# Fitting a minibinder to an acidic surface on a putative glycosyl hydrolase

An acidic protein surface poses a problem of balance. Its carboxylates offer salt bridges, but they must give up some water to form them, and any nonpolar patches among them call for different partners. The site considered here, on a putative glycosyl hydrolase from Diatrypaceae, combined acidic loops with strands bearing aromatic residues. All structures and binding outcomes described below were computed, and none was measured.

Target sequence: MSSRKILASLLMGSCASAKSGINRRQEACTAALLIDDFSQWEEGLNLLEGAAGYDETIEAIGVDDEGILNFEPLDVDTSYVYEEFPCIDTTAQGLSTLGFAVRGPAAASVSIELQTKSDCDDEDYASAYYTLDGLAGDIQTVSVPLSSFGEENVDLSGVVGVVWFGFSPGSNATDNGWALDDVQLGCAAAEVPVPPEPTPTPTSSGSVVPPTATASSAAGAA

Starting 92-residue binder: DDDDDYSDDIRRRIERYSERFGVDVDDLRREFDEIRDDADFPEFLRRLKEFLRDRGLRNNPGYRILFFLIAKPYLSDDERRELRRLLRRRGR

Co-folded model of the target and the binder:
């Protein structure tokens, strides 16, 4: 069972070397830090000497023959799966993404809580959130920039845990199967060619109301 | 009389989990009302911690689900996040 996980993990670890870089610092990220491939699920452990677990409102939870964690959350409001690990200074290691394979019902969503400490010796942690919408209904690889969590004071020098929760129903209400695999902290994506930024030469922002929560939808109908 | 404060979805979930986990919802609602009475949110959480310790909520996950559902309509989104963290088994 666990041997199949090893093959999948190798594919995910190669993205860091895609571009010849100027990164000569020792903190440059050259490989993802694998948190959990669920090979130690039976023992409640991840790969970082930390705990991996779930709330008792998760049903049918277990690792399949391909080494993928499968489960059925009972309740969207309270069910969760988590990883807990010793404090990681992601900034010092050049780790800037949270990556994982996930499957949920088509059109479903899931929320992710990133837990951080400003001082690794603190007992309390801060939480920041990101919601992944529009799942495909098939297993898919996801990479979430750590900077996307909460946009507030997230102290990325002290990452201590991750929680998945808010497992919403999808378009098919009878589909409640979820899966996770290959949880990792990854390198920054190589700099993509930025589309030409609008260069604001003579343009001034004028008197614009502060753009708050822009629900961009309903475009396209002519 | 308070049934009108809950959406149909929440009522259906309360009924299902009460049956599944063997929890007396009427008793739990009375405890929620007493815990919340005259309390601001920090005091509510303090009283809830005592209730969880004294009443075996740690022994029955249905209590955690049901308490959250009973409380949900009376809480802001931020308060719901805090309550969720308090009710988590790992999140002491």
């Amino acid at each position: 069972m666990s041997s199949r996980k090893i093959l999948a993990s190798l594919l995910m670890g190669s993205c860091a070397s895609a571009k010849s870089g100027i990164n000569r610092r020792q903190e440059a990220c050259t490989a993802a830090l694998l948190i959990d491939d669920f090979s130690q699920w039976e023992e409640g452990l991840n790969l970082l000497e930390g705990a991996a677990g779930y709330d008792e409102t998760i049903e049918a939870i277990g690792v399949d023959d391909e080494g993928i964690l499968n489960f059925e959350p009972l309740d969207v409001d309270t069910s969760y799966v988590y990883e807990e690990f010793p404090c990681i200074d992601t900034t010092a290691q050049g780790l800037s993404t949270l990556g994982f394979a996930v499957r949920g019902p088509a059109a479903a969503s899931v929320s992710i809580e990133l837990q951080t400490k400003s001082d690794c010796d603190d007992e309390d942690y801060a939480s920041a959130y990101y919601t992944l919408d529009g799942l495909a209904g098939d297993i898919q690889t996801v990479s979430v920039p750590l900077s996307s969590f909460g946009e507030e004071n997230v102290d990325l020098s002290g990452v201590v845990g991750v929680v998945w929760f808010g497992f919403s129903p999808g378009s098919n209400a009878t589909d409640n199967g979820w899966a996770l695999d290959d949880v990792q902290l990854g390198c920054a994506a190589a700099e993509v060619p930025v589309p030409p930024e609008p260069t604001p030469t003579p343009t001034s922002s004028g008197s614009v109301v502060p753009p708050t929560a822009t629900a961009s939808s309903a475009a396209g109908a002519a | 009389d308070d049934d009108d404060d809950y959406s149909d979805d929440i009522r259906r979930r309360i009924e299902r989990y009460s049956e599944r986990f063997g929890v007396d919802v009427d008793d739990l609602r009375r405890e929620f009302d007493e815990i919340r009475d005259d309390a601001d949110f920090p005091e509510f959480l303090r009283r809830l911690k005592e209730f969880l310790r004294d009443r075996g909520l740690r022994n029955n996950p249905g209590y955690r689900i049901l308490f959250f559902l009973i409380a949900k309509p009376y809480l802001s989104d931020d308060e719901r996040r805090e309550l969720r963290r308090l009710l988590r088994r790992r999140g002491r």

The binder met the site with helices 1, 4 and 5 and an arginine-rich tail. Each mutant was made from, and compared with, the best design up to that point, called the working design. All replacements were in the binder.

## Mutant 1

Replacing I with V at position 65 and R with Y at position 89 gave a mutant that ranked far lower. No reliable complex was predicted. In the starting design, I65 had packed against target T57, D75 and T78, and R89 had made a backbone hydrogen bond to target Y80. Shorter valine may have underfilled its place, but either replacement could have been responsible.

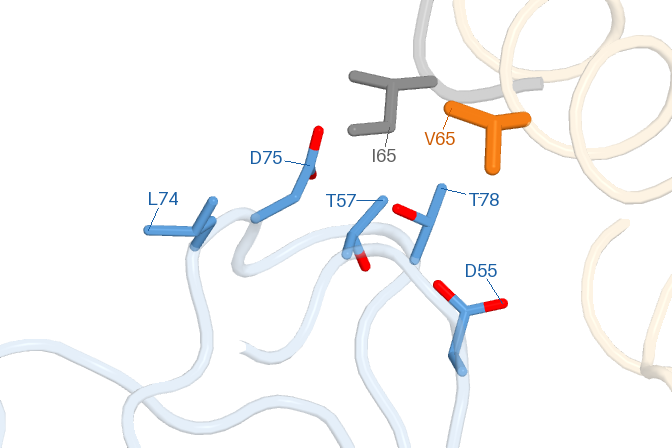
I to V at position 65 near target T57, D75 and T78, with the old side chain gray, the new one orange and target residues blue. The close-ups each come from a single predicted structure, whose polar contacts are dashed; the text counts only contacts that most of the models share.

## Mutant 2

The pair R to L at position 84 and G to R at position 91 was computed to be favorable. On helix 5, R84 had formed a salt bridge and a hydrogen bond with target D77 and touched F165; leucine instead packed against target D77 and T78. In the tail, where glycine had only grazed target Y125, arginine formed a salt bridge with target E84. Nonpolar packing, the new charge pair or both may have helped. This mutant became the working design.

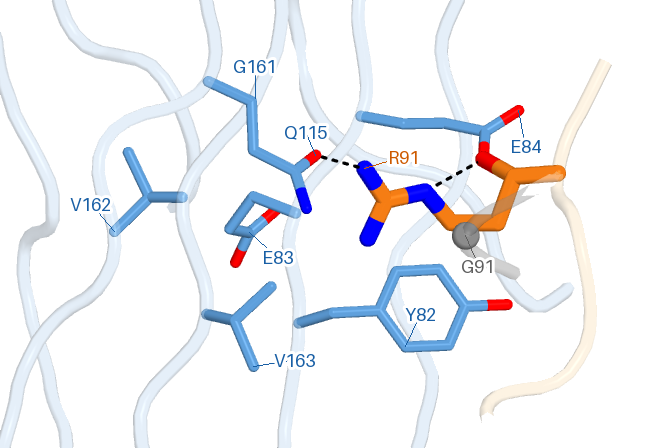
G to R at position 91, with target Y82, E84 and Q115.

## Mutant 3

With R to Y at position 20 and R to F at position 91, the binder was predicted to bind worse. Y20 still packed against target L74 but offered target E59 a hydrogen bond in place of a salt bridge. F91 gave up the bridge to target E84 and only brushed Y80, while binder R89 lost its backbone hydrogen bond to that tyrosine. Removing two positive charges plausibly weakened attraction to the acidic surface.

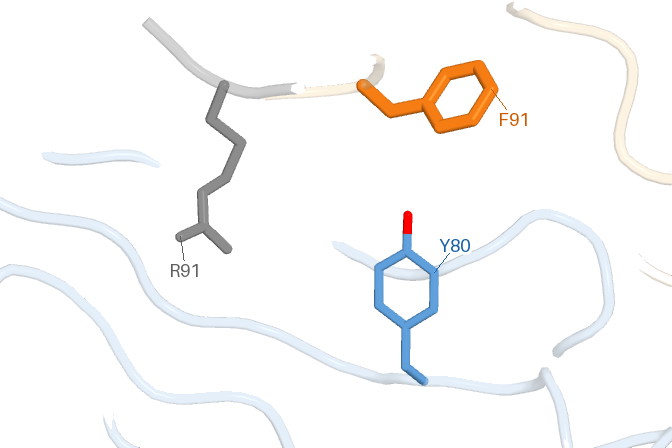
R to F at position 91, with target Y80.

## Mutant 4

Changing N to E at position 59 and R to Y at position 81 ranked higher. Loop residue 59 scarcely met target E56 in either form. On helix 5, R81 had packed against target Y129, whereas tyrosine reached both Y129 and F165, and binder L84 also gained contact with F165. A better-filled aromatic patch was the likeliest explanation, although neither replacement was tested alone. Both were carried into the new working design.

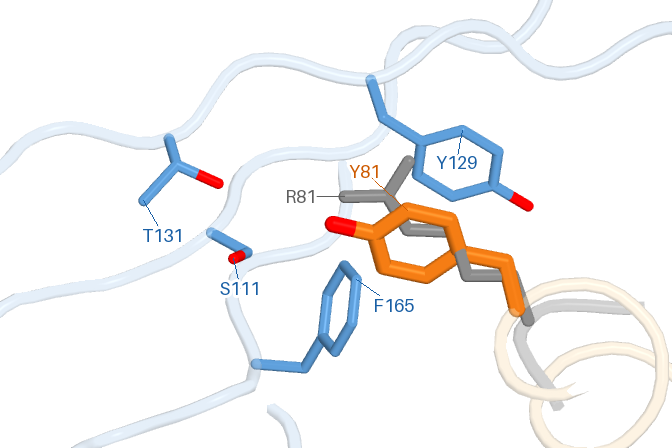
R to Y at position 81, with target Y129 and F165.

## Mutant 5

Y to H at position 17, together with R to K at position 89, left the ranking about level. Histidine kept the packing against target L74 and the hydrogen bond to D75, but lost the L74 backbone bond and the packing on D75. Lysine preserved both the salt bridge to target E56 and the backbone bond to Y80. These similar side chains appeared to be adequate substitutes, but the working design was retained.

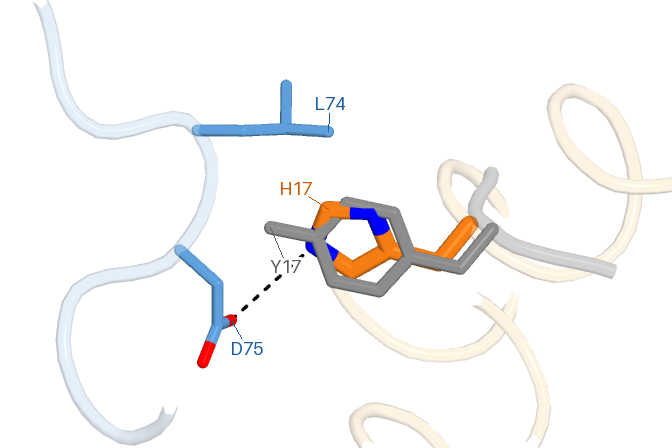
Y to H at position 17, with target L74 and D75.

## Mutant 6

R to K at position 64 and D to Q at position 77 were computed to be roughly neutral and were not kept. On helix 4, arginine had paired with target D55, and lysine paired with both D55 and E56, suggesting that either cation served. Binder residue 77 made no lasting contact before or after. Elsewhere, binder R91 lost its bridge to target E84.

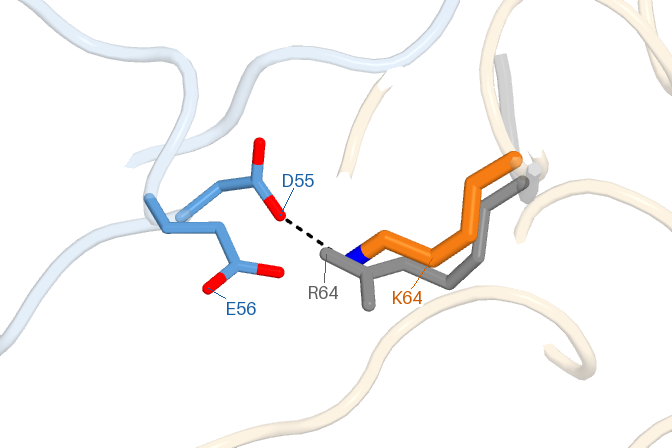
R to K at position 64, with target D55 and E56.

## Mutant 7

The combination of D to E at position 37 and L to R at position 84 ranked much lower. Residue 37 stayed off the interface. Arginine regained its bonds to target D77 and still touched F165, but leucine's packing against T78 disappeared, as did the bridge from binder R91 to target E84. The restored salt bridge may not have repaid the cost of placing a charge beside the aromatic patch.

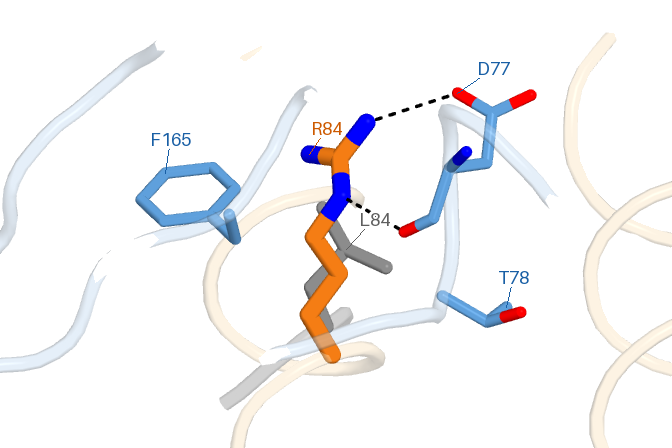
L to R at position 84, with target D77, T78 and F165.

## Mutant 8

When F was changed to I at position 21 and R to A at position 90, the binder was predicted to bind far worse. Its placement on the target became uncertain. F21 had rested against target L74, and R90 had formed a salt bridge with target E84. Isoleucine lacks the broad ring and alanine the charge, so either loss could have mattered.

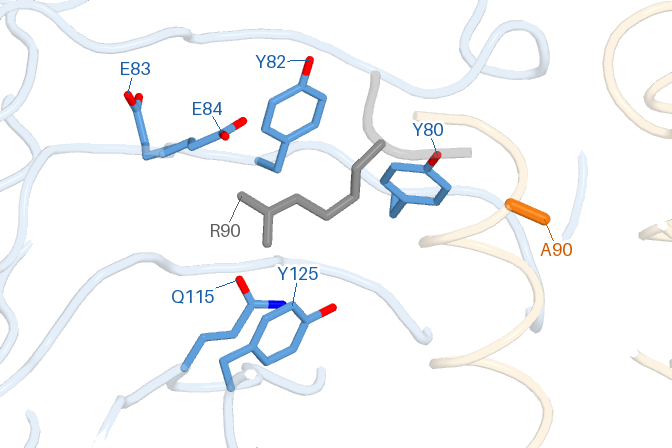
R to A at position 90, with target Y82 and E84.

## Mutant 9

K to N at position 72 with Y to I at position 81 was computed to be strongly unfavorable. No dependable binding arrangement emerged. Asparagine could not reproduce the salt bridge from K72 to target D77, and isoleucine was probably too short to span target Y129 and F165 as tyrosine had.

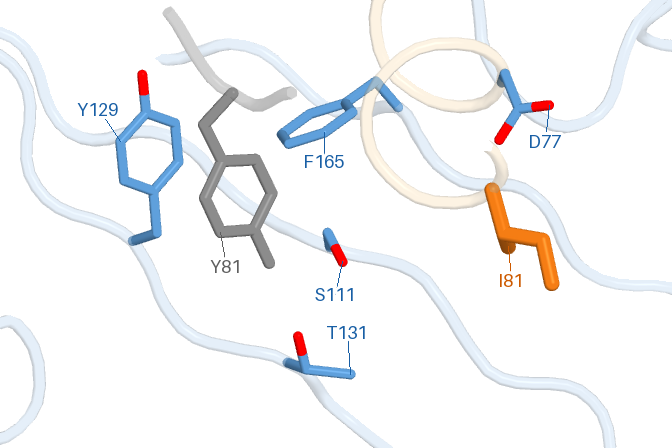
Y to I at position 81, with target Y129 and F165.

## Mutant 10

A mutant carrying P to A at position 61 and R to P at position 90 ranked about the same. Alanine kept proline's packing against target E56 and added a backbone hydrogen bond to it. P90 lost arginine's contacts with target E84, so that bridge was either dispensable or compensated. This cast some suspicion on position 21 in mutant 8. Neither replacement was adopted.

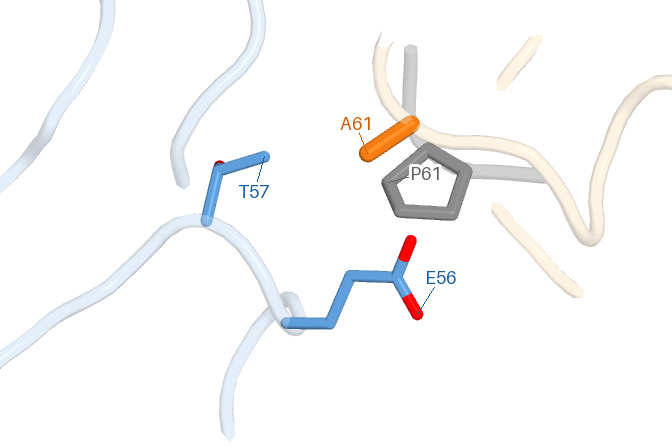
P to A at position 61, with target E56 and T57.

## Mutant 11

Replacing I with E at position 65 and R with Y at position 91 lowered the ranking sharply. Glutamate still packed against target T57 and T78 and hydrogen-bonded to T78, but it lost contact with D75 and brought negative charge near D55. Y91 lost the bridge to target E84. Binder R20 and F21 left target L74, and binder R64 left target D55. New contacts from binder R88 and R89 to target F165, D124 and Y125 did not compensate. Charge repulsion may have displaced the helices.

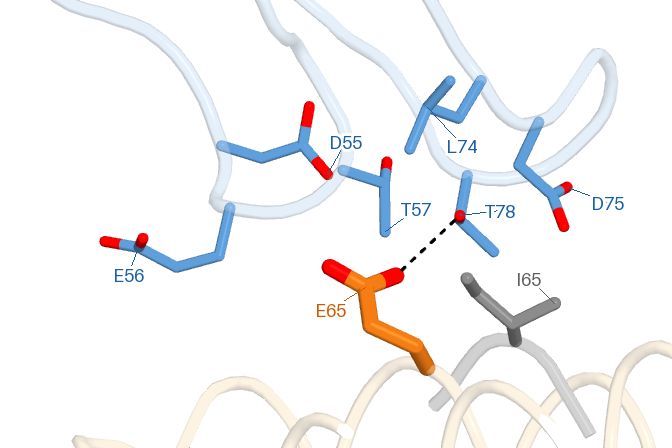
I to E at position 65, with target D55, T57 and T78.

## Mutant 12

R to K at position 13 and L to K at position 84 were predicted to make binding much worse. The complex could not be modelled with confidence. R13 had bridged target D75 and D77, a dual role that lysine's single amino group may fill less well. Position 84 again received a charge where leucine had packed against target T78 and F165.

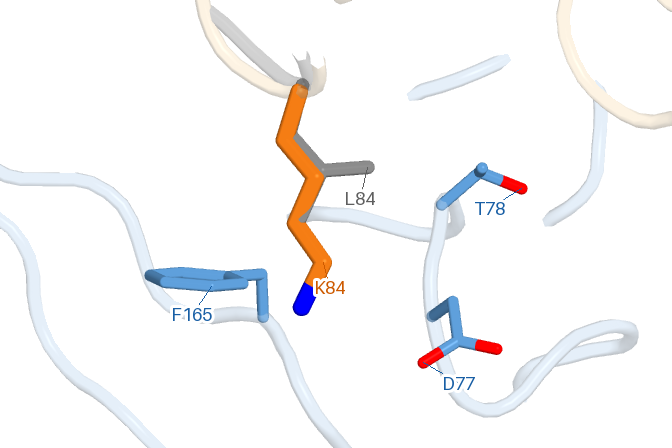
L to K at position 84, with target D77, T78 and F165.

## Mutant 13

With K to H at position 72 and R to I at position 88, the mutant ranked far below the working design. No convincing complex was found. Histidine, shorter and mostly uncharged, was a doubtful substitute in the bridge to target D77. R88 had both packed against target Y80 and V163 and paired with E113, and isoleucine could offer only packing.

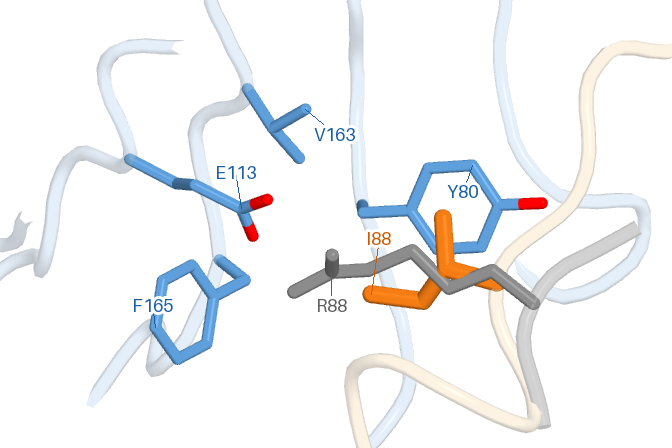
R to I at position 88, with target Y80, E113 and V163.

## Mutant 14

The replacements R to L at position 64 and L to M at position 69 were computed to be highly unfavorable. The binder's position could not be established. L69 had made only marginal contact with target D77, whereas R64 had paired with target D55. Since lysine had been tolerated at position 64, the lost charge was the more likely cause.

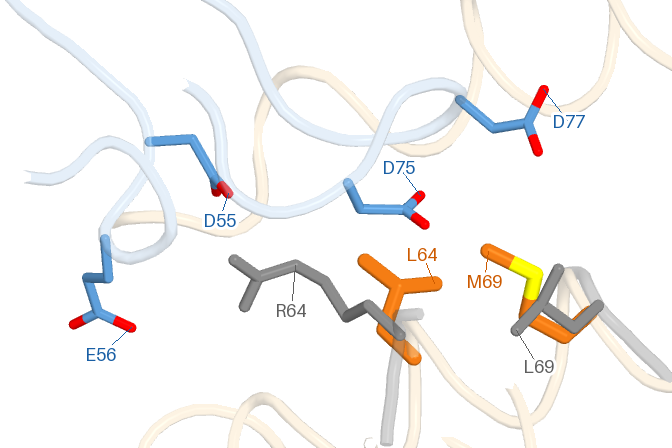
R to L at position 64 and L to M at position 69, with target D55, E56 and D77.

## Mutant 15

L to T at position 69 combined with L to R at position 84 was predicted to bind far worse. Threonine lost the faint contact with target D77. As in mutant 7, R84 bonded to target D77 and touched F165 but gave up T78. The same result with a different accompanying replacement strengthened the case for leucine at position 84.

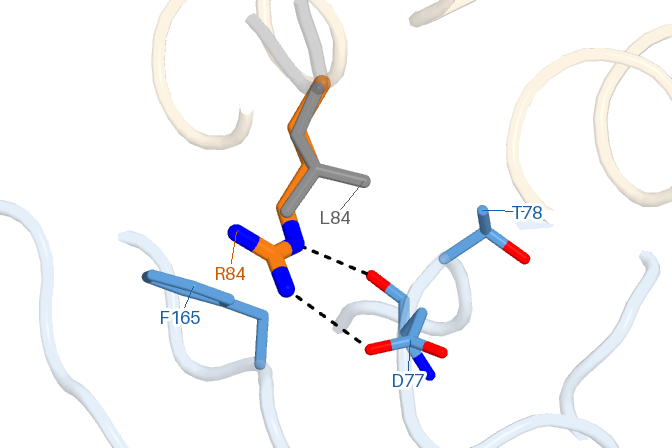
L to R at position 84, with target D77, T78 and F165.

## Mutant 16

Changing P to D at position 61 and L to I at position 84 ranked much lower. Aspartate still touched target E56 but placed a like charge beside it and D55. Isoleucine lost leucine's packing against target T78 and F165 and merely skimmed D77. Repulsion, a poorly fitting branched side chain or both could account for the result.

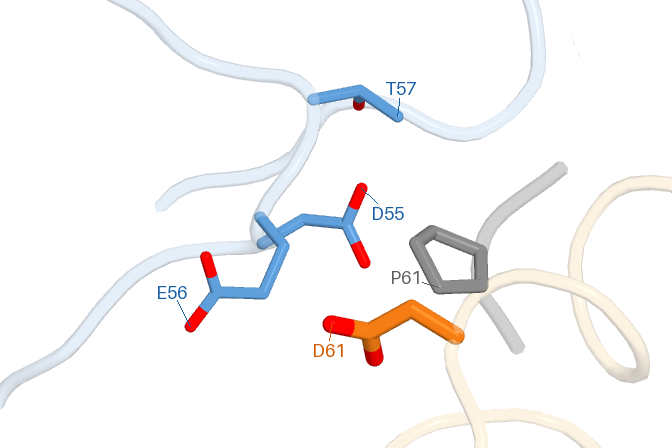
P to D at position 61, with target D55 and E56.

## Mutant 17

K to N at position 72 and R to H at position 92 were computed to be very unfavorable. The predicted complex was unreliable. Terminal R92 had hardly reached target Y82, so the loss of the bridge from K72 to target D77 was the more plausible cause, consistent with mutants 9 and 13.

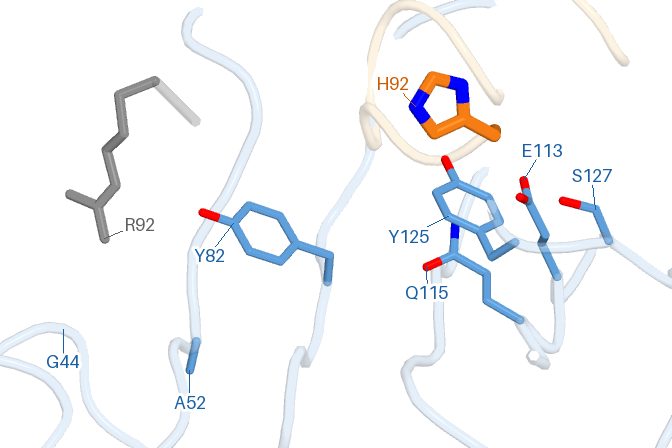
R to H at position 92, with target Y82, E113 and Y125.

## What the target favored

Mutant 4 was the best design overall, ranking higher than the start with a confidently predicted interface. It carried N to E at position 59, R to Y at position 81, R to L at position 84 and G to R at position 91.

Final sequence: DDDDDYSDDIRRRIERYSERFGVDVDDLRREFDEIRDDADFPEFLRRLKEFLRDRGLRENPGYRILFFLIAKPYLSDDERYELLRLLRRRRR

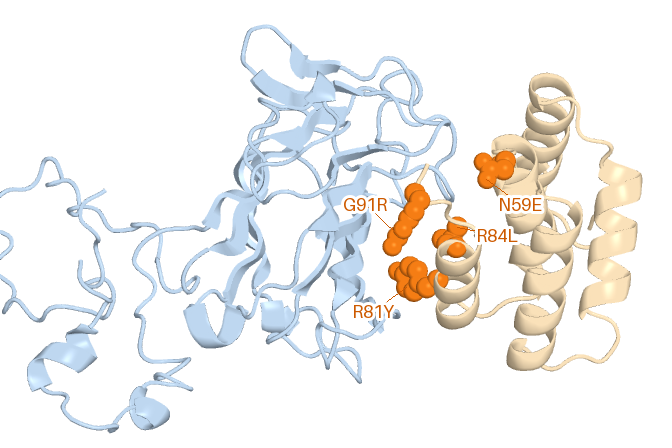
The final complex, with the target pale blue, the binder pale orange and the changed side chains as orange spheres.

Because replacements came in pairs, individual roles remained inferences. The predictions favored positive side chains facing the acidic loops: binder R13 and K72 at target D77, R20 at target E59, and arginine or lysine at positions 64 and 89, near target D55 and E56. In the tail, they favored R88 at target E113, while individual bridges to target E84 appeared less essential.

Between these charges, the predictions favored close packing: binder F21 and tyrosine or histidine at position 17 against target L74, I65 and F68 against target T78, Y81 across target Y129 and F165, and L84 against target T78 and F165. They disfavored mutants that put acids at binder positions 61 or 65, removed the positive charge at 64 or 72, or replaced L84 with a cation or isoleucine, even when the cation formed a salt bridge.